# Editing a minibinder against a putative Se/S carrier protein domain

A proline on a strand lay at the centre of the binding site, between a loop carrying an arginine and a helix carrying two glutamates. The target was a putative Se/S carrier protein-like domain-containing protein from Oscillospiraceae, and the binder was a 94-residue minibinder. All structures and binding effects described here were computed, not measured.

Target sequence: MNDAYLMISFENTHSAIQTERLLEPHFKVATMPTLRTVTQSCGISLRLAAEDYELARKMVAESGLSPEMYAIYLVDSNKNVLELSK

Starting binder: MSEELREELIEELKEILDRLIEQFKKDYPDPDSEGEYPYSPSAIISFLNYIYERIAEDGKYKPAEELWDYILEKLSPEFKEIWKEFMEVVKKIR

Folding the sequences together gives this model.
């Protein structure tokens, strides 16, 4: 239960909803409040398995969502965050 | 279910959501306070609104269950009672 996971944060709720709908058919996606250590967010994030990073980031990048509207993080079991490339 | 019944349930859910948020603000009056959670009070409020929006739009409620259980465990008994009312209505909508 101490597995790392992927958190995608958003600047606004619309982007979160669009991205959730995009990813949901392909991944196990859950919603979560954005961790406090991430300061530029609407407060909504998506949680995915860490191993989904490469495919998920590709799909979001190709979706047309502006890079300024989201960020991708790896979160460890102690809720430390590491920002990953988009 | 009829569209009219669904709309009535969504209106009821919104009223309960407002009570949830009001109770949460009583429990945590400073939205930017350093808290016992790794989440700010403002992020929790945004998350509650998001849950409502997804249920109202397409009936989806998909929080990270372990995380939400962790958060709920630390909220006031008053909040938890309102949350039970909220979820009873969610069950009728889904």

Each step applied several binder edits to the template, meaning the best design so far, and was judged against it.

## The binder's loops and second helix

The first step changed P to T at position 38, Y to N at 39 and P to R at 63. Binder P38 and Y39 had covered target P33 to L35 and K79, while P63 grazed target T31. The predicted effect was negative. R63 reached target E20 and E24, but binder K62 lost its salt bridge and packing on target L35 disappeared, which may have outweighed the gain.

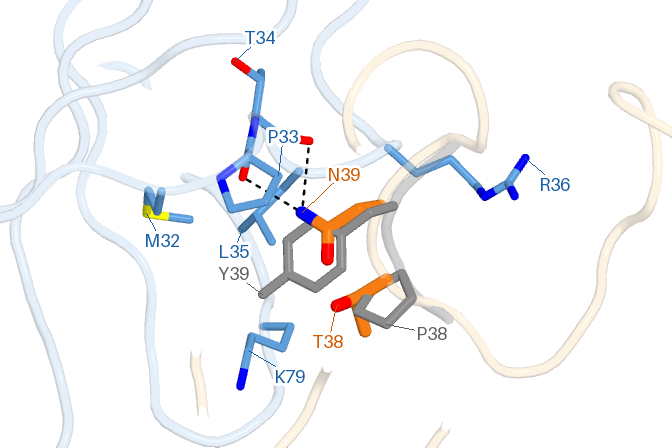
Y39N and P38T near target P33 to R36, with old side chains gray, new ones orange and target residues blue. Throughout, dashed lines are the polar contacts of just the one model drawn; the description keeps to bonds found in a majority of the models.

Next came R to Y at position 54, K to T at 62 and A to Q at 64. Binder R54 and K62 had paired with target E20 and E24, and the backbones of K62 and A64 had hydrogen-bonded to target T31. Predicted binding was greatly reduced. No reliable complex emerged, plausibly because both positive charges facing the glutamates were gone.

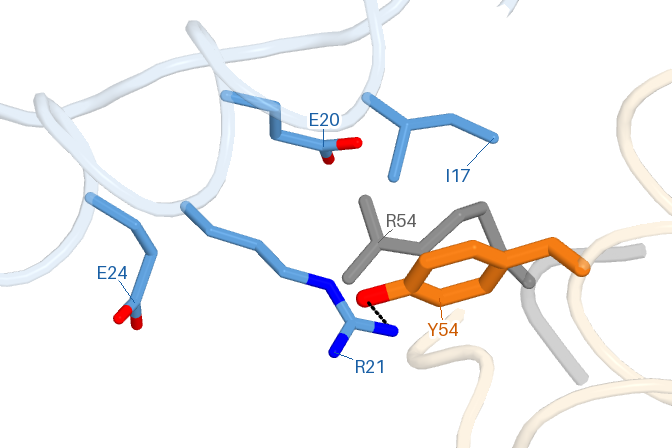
R54Y beside target I17, E20, R21 and E24.

The third step changed S to E at position 33, S to E at 40 and A to L at 43. Binder S33 had made a backbone hydrogen bond to target R36, and the other two barely reached the target. This design was a poorer predicted binder. E40 paired with target R36 and L43 met target G43, but binder positions 33, 39 and 46 lost hydrogen bonds, suggesting that larger side chains disturbed the fit.

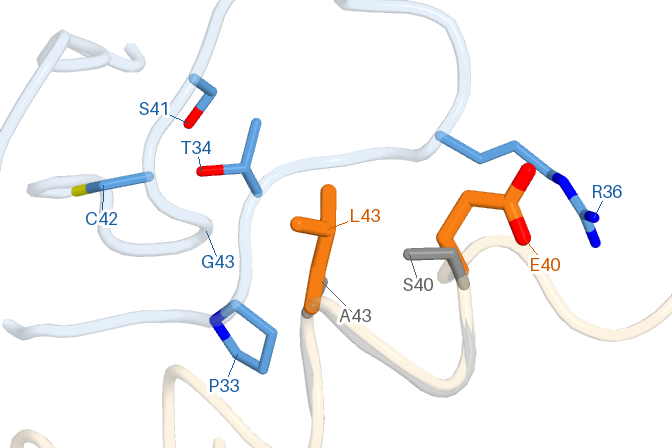
A43L and S40E near target P33, R36 and G43.

The fourth changed E to N at position 34 and Y to F at both 37 and 39. Only Y39 had made substantial contact, along target P33 to R36. The calculation favored this variant, which became the template. F39 kept the tyrosine's contacts, so the hydroxyl appeared dispensable, but nothing at the interface explained the improvement.

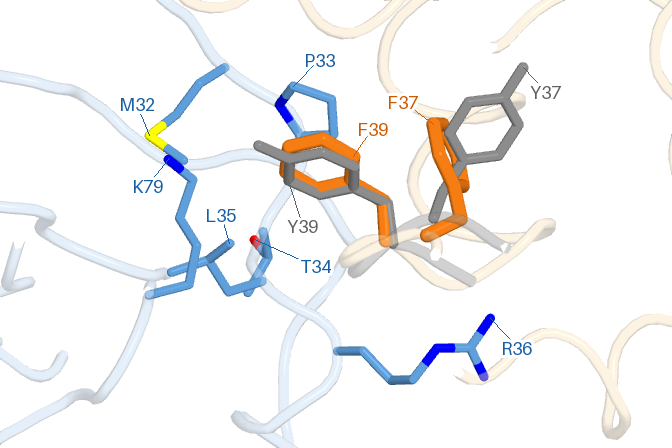
Y39F and Y37F alongside target P33 to R36.

## The target's central strand and its flanks

The fifth step changed K to A at position 62, A to P at 64 and L to E at 67. Binder K62 had held target E24 and T31, A64 had bonded to T31, and L67 had rested on target M32. The variant was predicted to bind more weakly. E67 gained salt bridges to target R47 and K79, but A62 lost contact and P64 only packed on T31. Proline lacks a backbone NH, which probably hindered pairing with the strand.

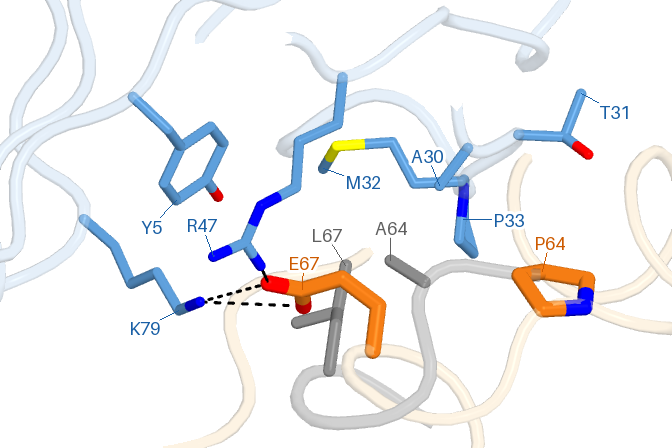
L67E and A64P near target T31, M32, R47 and K79.

The same stretch then received P to L at position 63, A to L at 64 and L to K at 67, replacing residues that lay along target A30 to M32. Predicted binding was reduced. Neither L64 nor K67 held a steady contact, and binder K62 lost its backbone pairing with target T31, as though the loop had shifted off the strand.

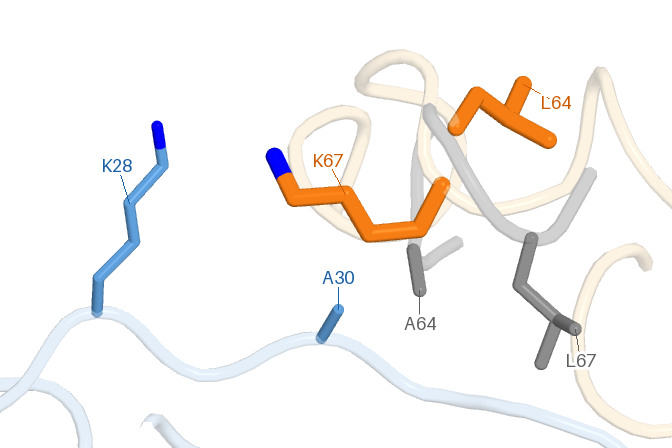
L67K and A64L near target K28 and A30, with the old binder laid onto the new pose.

The seventh step changed P to D at position 38, Y to V at 50 and P to V at 63. The prolines had contacted target L35 and, faintly, T31. Binder Y50 had packed against target T13, I17, T31 and I44 and hydrogen-bonded to E20. The predicted effect was strongly negative, and the binder could not be placed with confidence. Valine was probably too small for the ring's site, although the other edits may have contributed.

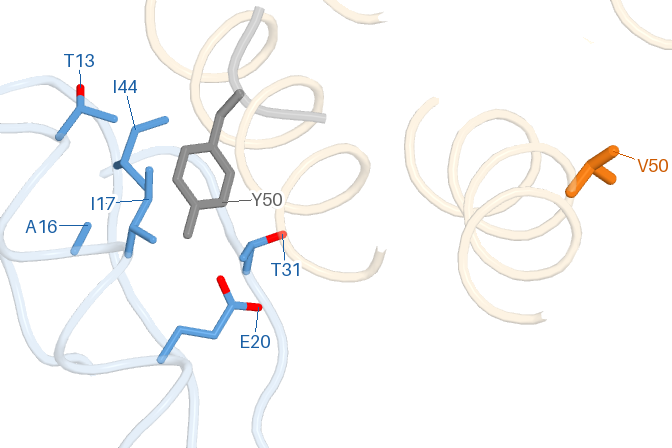
Y50V among target T13, I17, T31 and I44, with the variant laid onto the earlier pose.

The eighth changed F to D at position 39, F to A at 47 and A to W at 64. Together the two rings had covered target T31 to L35 and I44, while A64 paired with T31. The result was a much poorer predicted binder. D39 and A47 packed only on target P33, and the backbone pairing with T31 was lost. Uncovering this largely nonpolar surface was a likely cost.

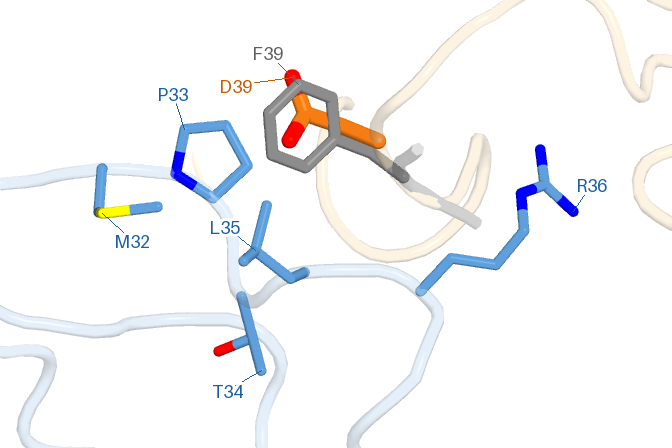
F39D beside target M32 to R36.

The ninth changed F to Y at position 39, which lay along target P33 to R36, and K to R at 62, which held target E24 and T31. Predicted binding was improved, and both edits entered the template. Y39 made the same contacts as phenylalanine, whereas R62 kept the lysine's and added a salt bridge to target E20. Arginine's broad charged tip, spanning both glutamates, was the likelier cause, though it was not tested alone.

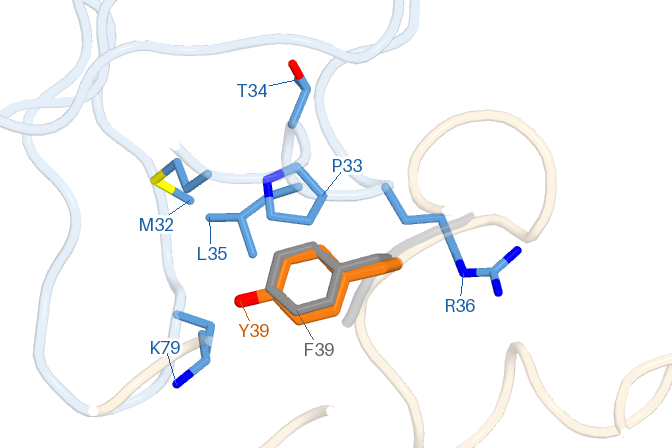
F39Y beside target M32 to R36 and K79.

The tenth changed Y to E at position 28, I to V at 44 and A to R at 64. These binder residues had respectively grazed target R36, packed on P33 and paired with T31. The calculation strongly disfavored the variant. V44 scarcely reached P33, and R64 turned to target V29 and A30. Salt bridges to target E20 and R21 also broke, suggesting a displaced binder.

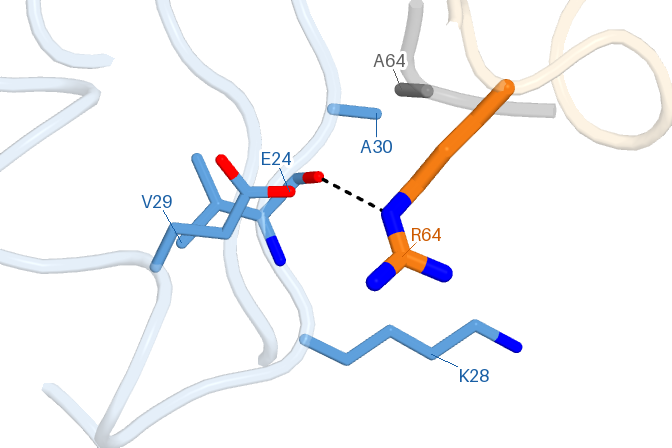
A64R near target V29 and A30, with the old binder laid onto the new pose.

## The target's helix and the adjoining groove

The eleventh step changed Y to L at position 39, Y to I at 50 and R to M at 54. Binder Y39 had covered target P33 to L35, while Y50 and R54 both engaged target I17 and E20. This design was predicted to bind far more weakly and gave no dependable pose. Aliphatic side chains apparently could not replace two rings and a charge at once.

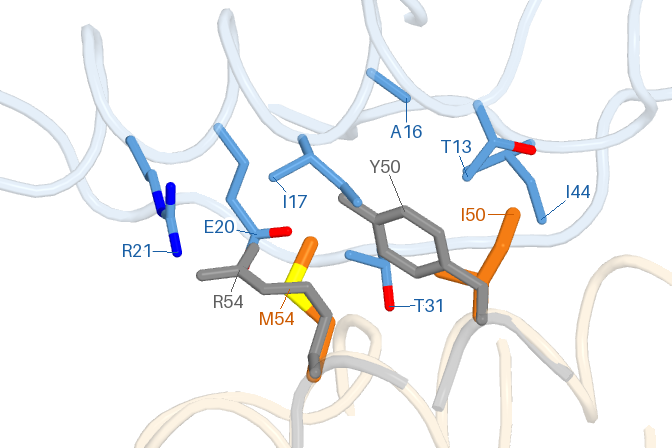
Y50I and R54M near target I17, E20 and I44, with the variant laid onto the earlier pose.

The twelfth changed R to E at position 62, which had bridged target E20 and E24, and L to Y at 67, which had touched target M32. Predicted binding was sharply reduced. E62 made no steady contact, Y67 moved onto target R47, and binder A64 lost its bond to target T31. Repulsion by the glutamates probably pushed the loop away.

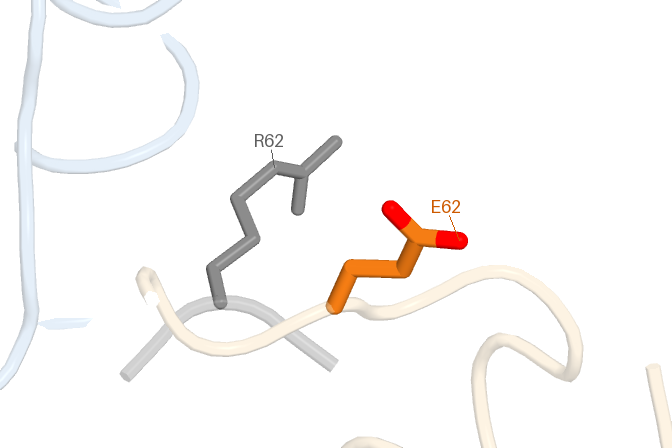
R62E, with the old binder laid onto the new pose and no target residue close enough to draw.

The thirteenth changed S to D at position 40, Y to W at 50 and R to H at 62. Binder S40 had grazed target R36, Y50 had lain between target I17 and I44, and R62 had held the glutamates. The predicted effect was strongly negative. D40 paired with R36 and W50 kept most of the packing, but H62 barely reached the glutamates. Histidine, shorter and mostly neutral, was a plausible cause.

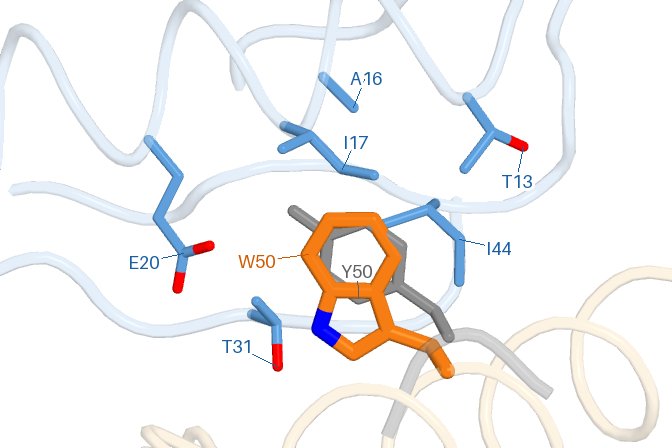
Y50W among target A16, I17, T31 and I44.

The fourteenth changed P to Q at position 31, F to Q at 47 and Y to F at 50. Binder P31 had no steady contact, F47 had covered target T31 to P33 and I44, and Y50 had its hydrogen bond to target E20. The variant was predicted to bind more tightly and became the template. Q47 hydrogen-bonded to T31 while retaining most of the packing, and F50 stayed in the groove without the E20 bond. Glutamine may suit this partly polar strand, but no edit was isolated.

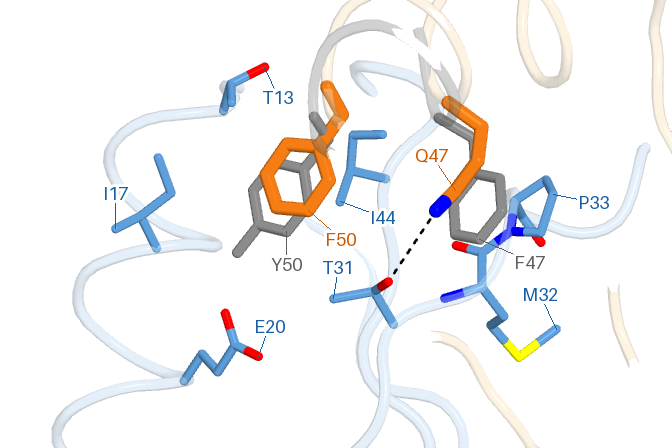
Y50F and F47Q against target I17, T31 to P33 and I44.

## The rim and the central strand

The fifteenth step changed Y to H at position 39, E to F at 57 and E to N at 65. Binder Y39 had packed on target P33 and L35, E57 had paired with target R21, and E65 had no steady partner. The calculation strongly disfavored this design. H39 gained hydrogen bonds but left L35, and both F57 and binder D58 lacked salt bridges to R21. Lost packing and charge pairing probably both mattered.

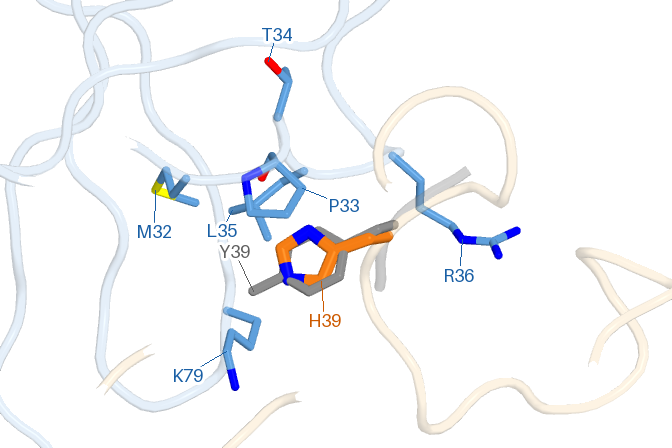
Y39H beside target P33 to R36.

The sixteenth changed Q to M at position 47, R to T at 62 and E to W at 65. Binder Q47 and R62 had both bonded to target T31, R62 had also held target E24, and E65 had no steady contact. Predicted binding was greatly reduced. M47 packed well but lacked the hydrogen bond, and neither T62 nor W65 engaged the target. Losing the arginine was the likeliest explanation.

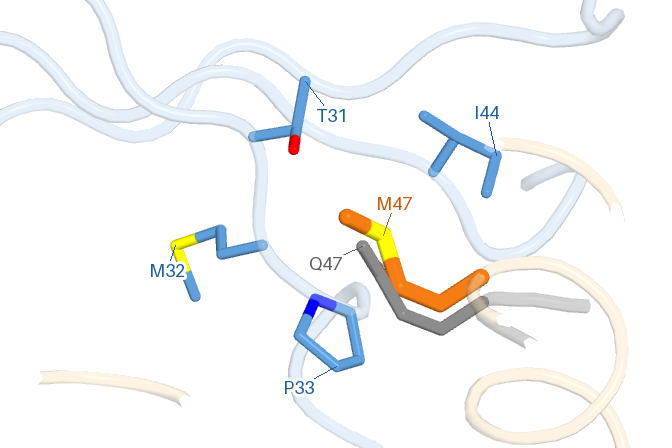
Q47M against target T31, M32, P33 and I44.

## The final interface

The best design came from the fourteenth step and was a far better predicted binder than the start, with a confidently modelled interface. It carried Q31, N34, F37, Q47, F50 and R62, with position 39 restored to tyrosine.

Final binder: MSEELREELIEELKEILDRLIEQFKKDYPDQDSNGEFPYSPSAIISQLNFIYERIAEDGKYRPAEELWDYILEKLSPEFKEIWKEFMEVVKKIR

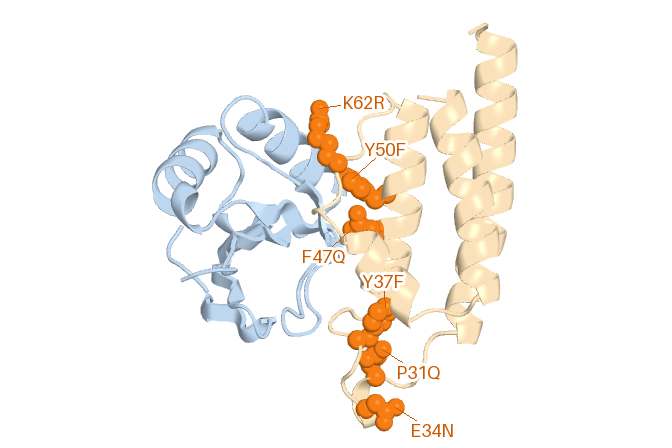
The final complex, with the target pale blue, the binder pale orange and side chains that differ from the start as orange spheres.

Because edits were always combined, preferences at single positions remained inferences. The predictions favored a nonpolar core: phenylalanine or tyrosine at binder position 50 against target I17, T31 and I44, and either ring at 39 over target P33 and L35. Binder P38, I44 and L67 completed that packing. At position 47, the best design used glutamine, which could both pack and hydrogen-bond to target T31.

Around the core, the predictions favored complementary charge, with arginine at binder positions 54 and 62 facing target E20 and E24, and acidic residues at 57 and 58 facing target R21. They also favored preserving the backbone pairing of binder P38 with target R36, and of R62 and A64 with target T31. Every variant that replaced A64, removed the positive charge at 62, or put a nonaromatic residue at 39 or 50 was disfavored. New salt bridges from binder positions 40, 63 or 67 never made up for the accompanying losses.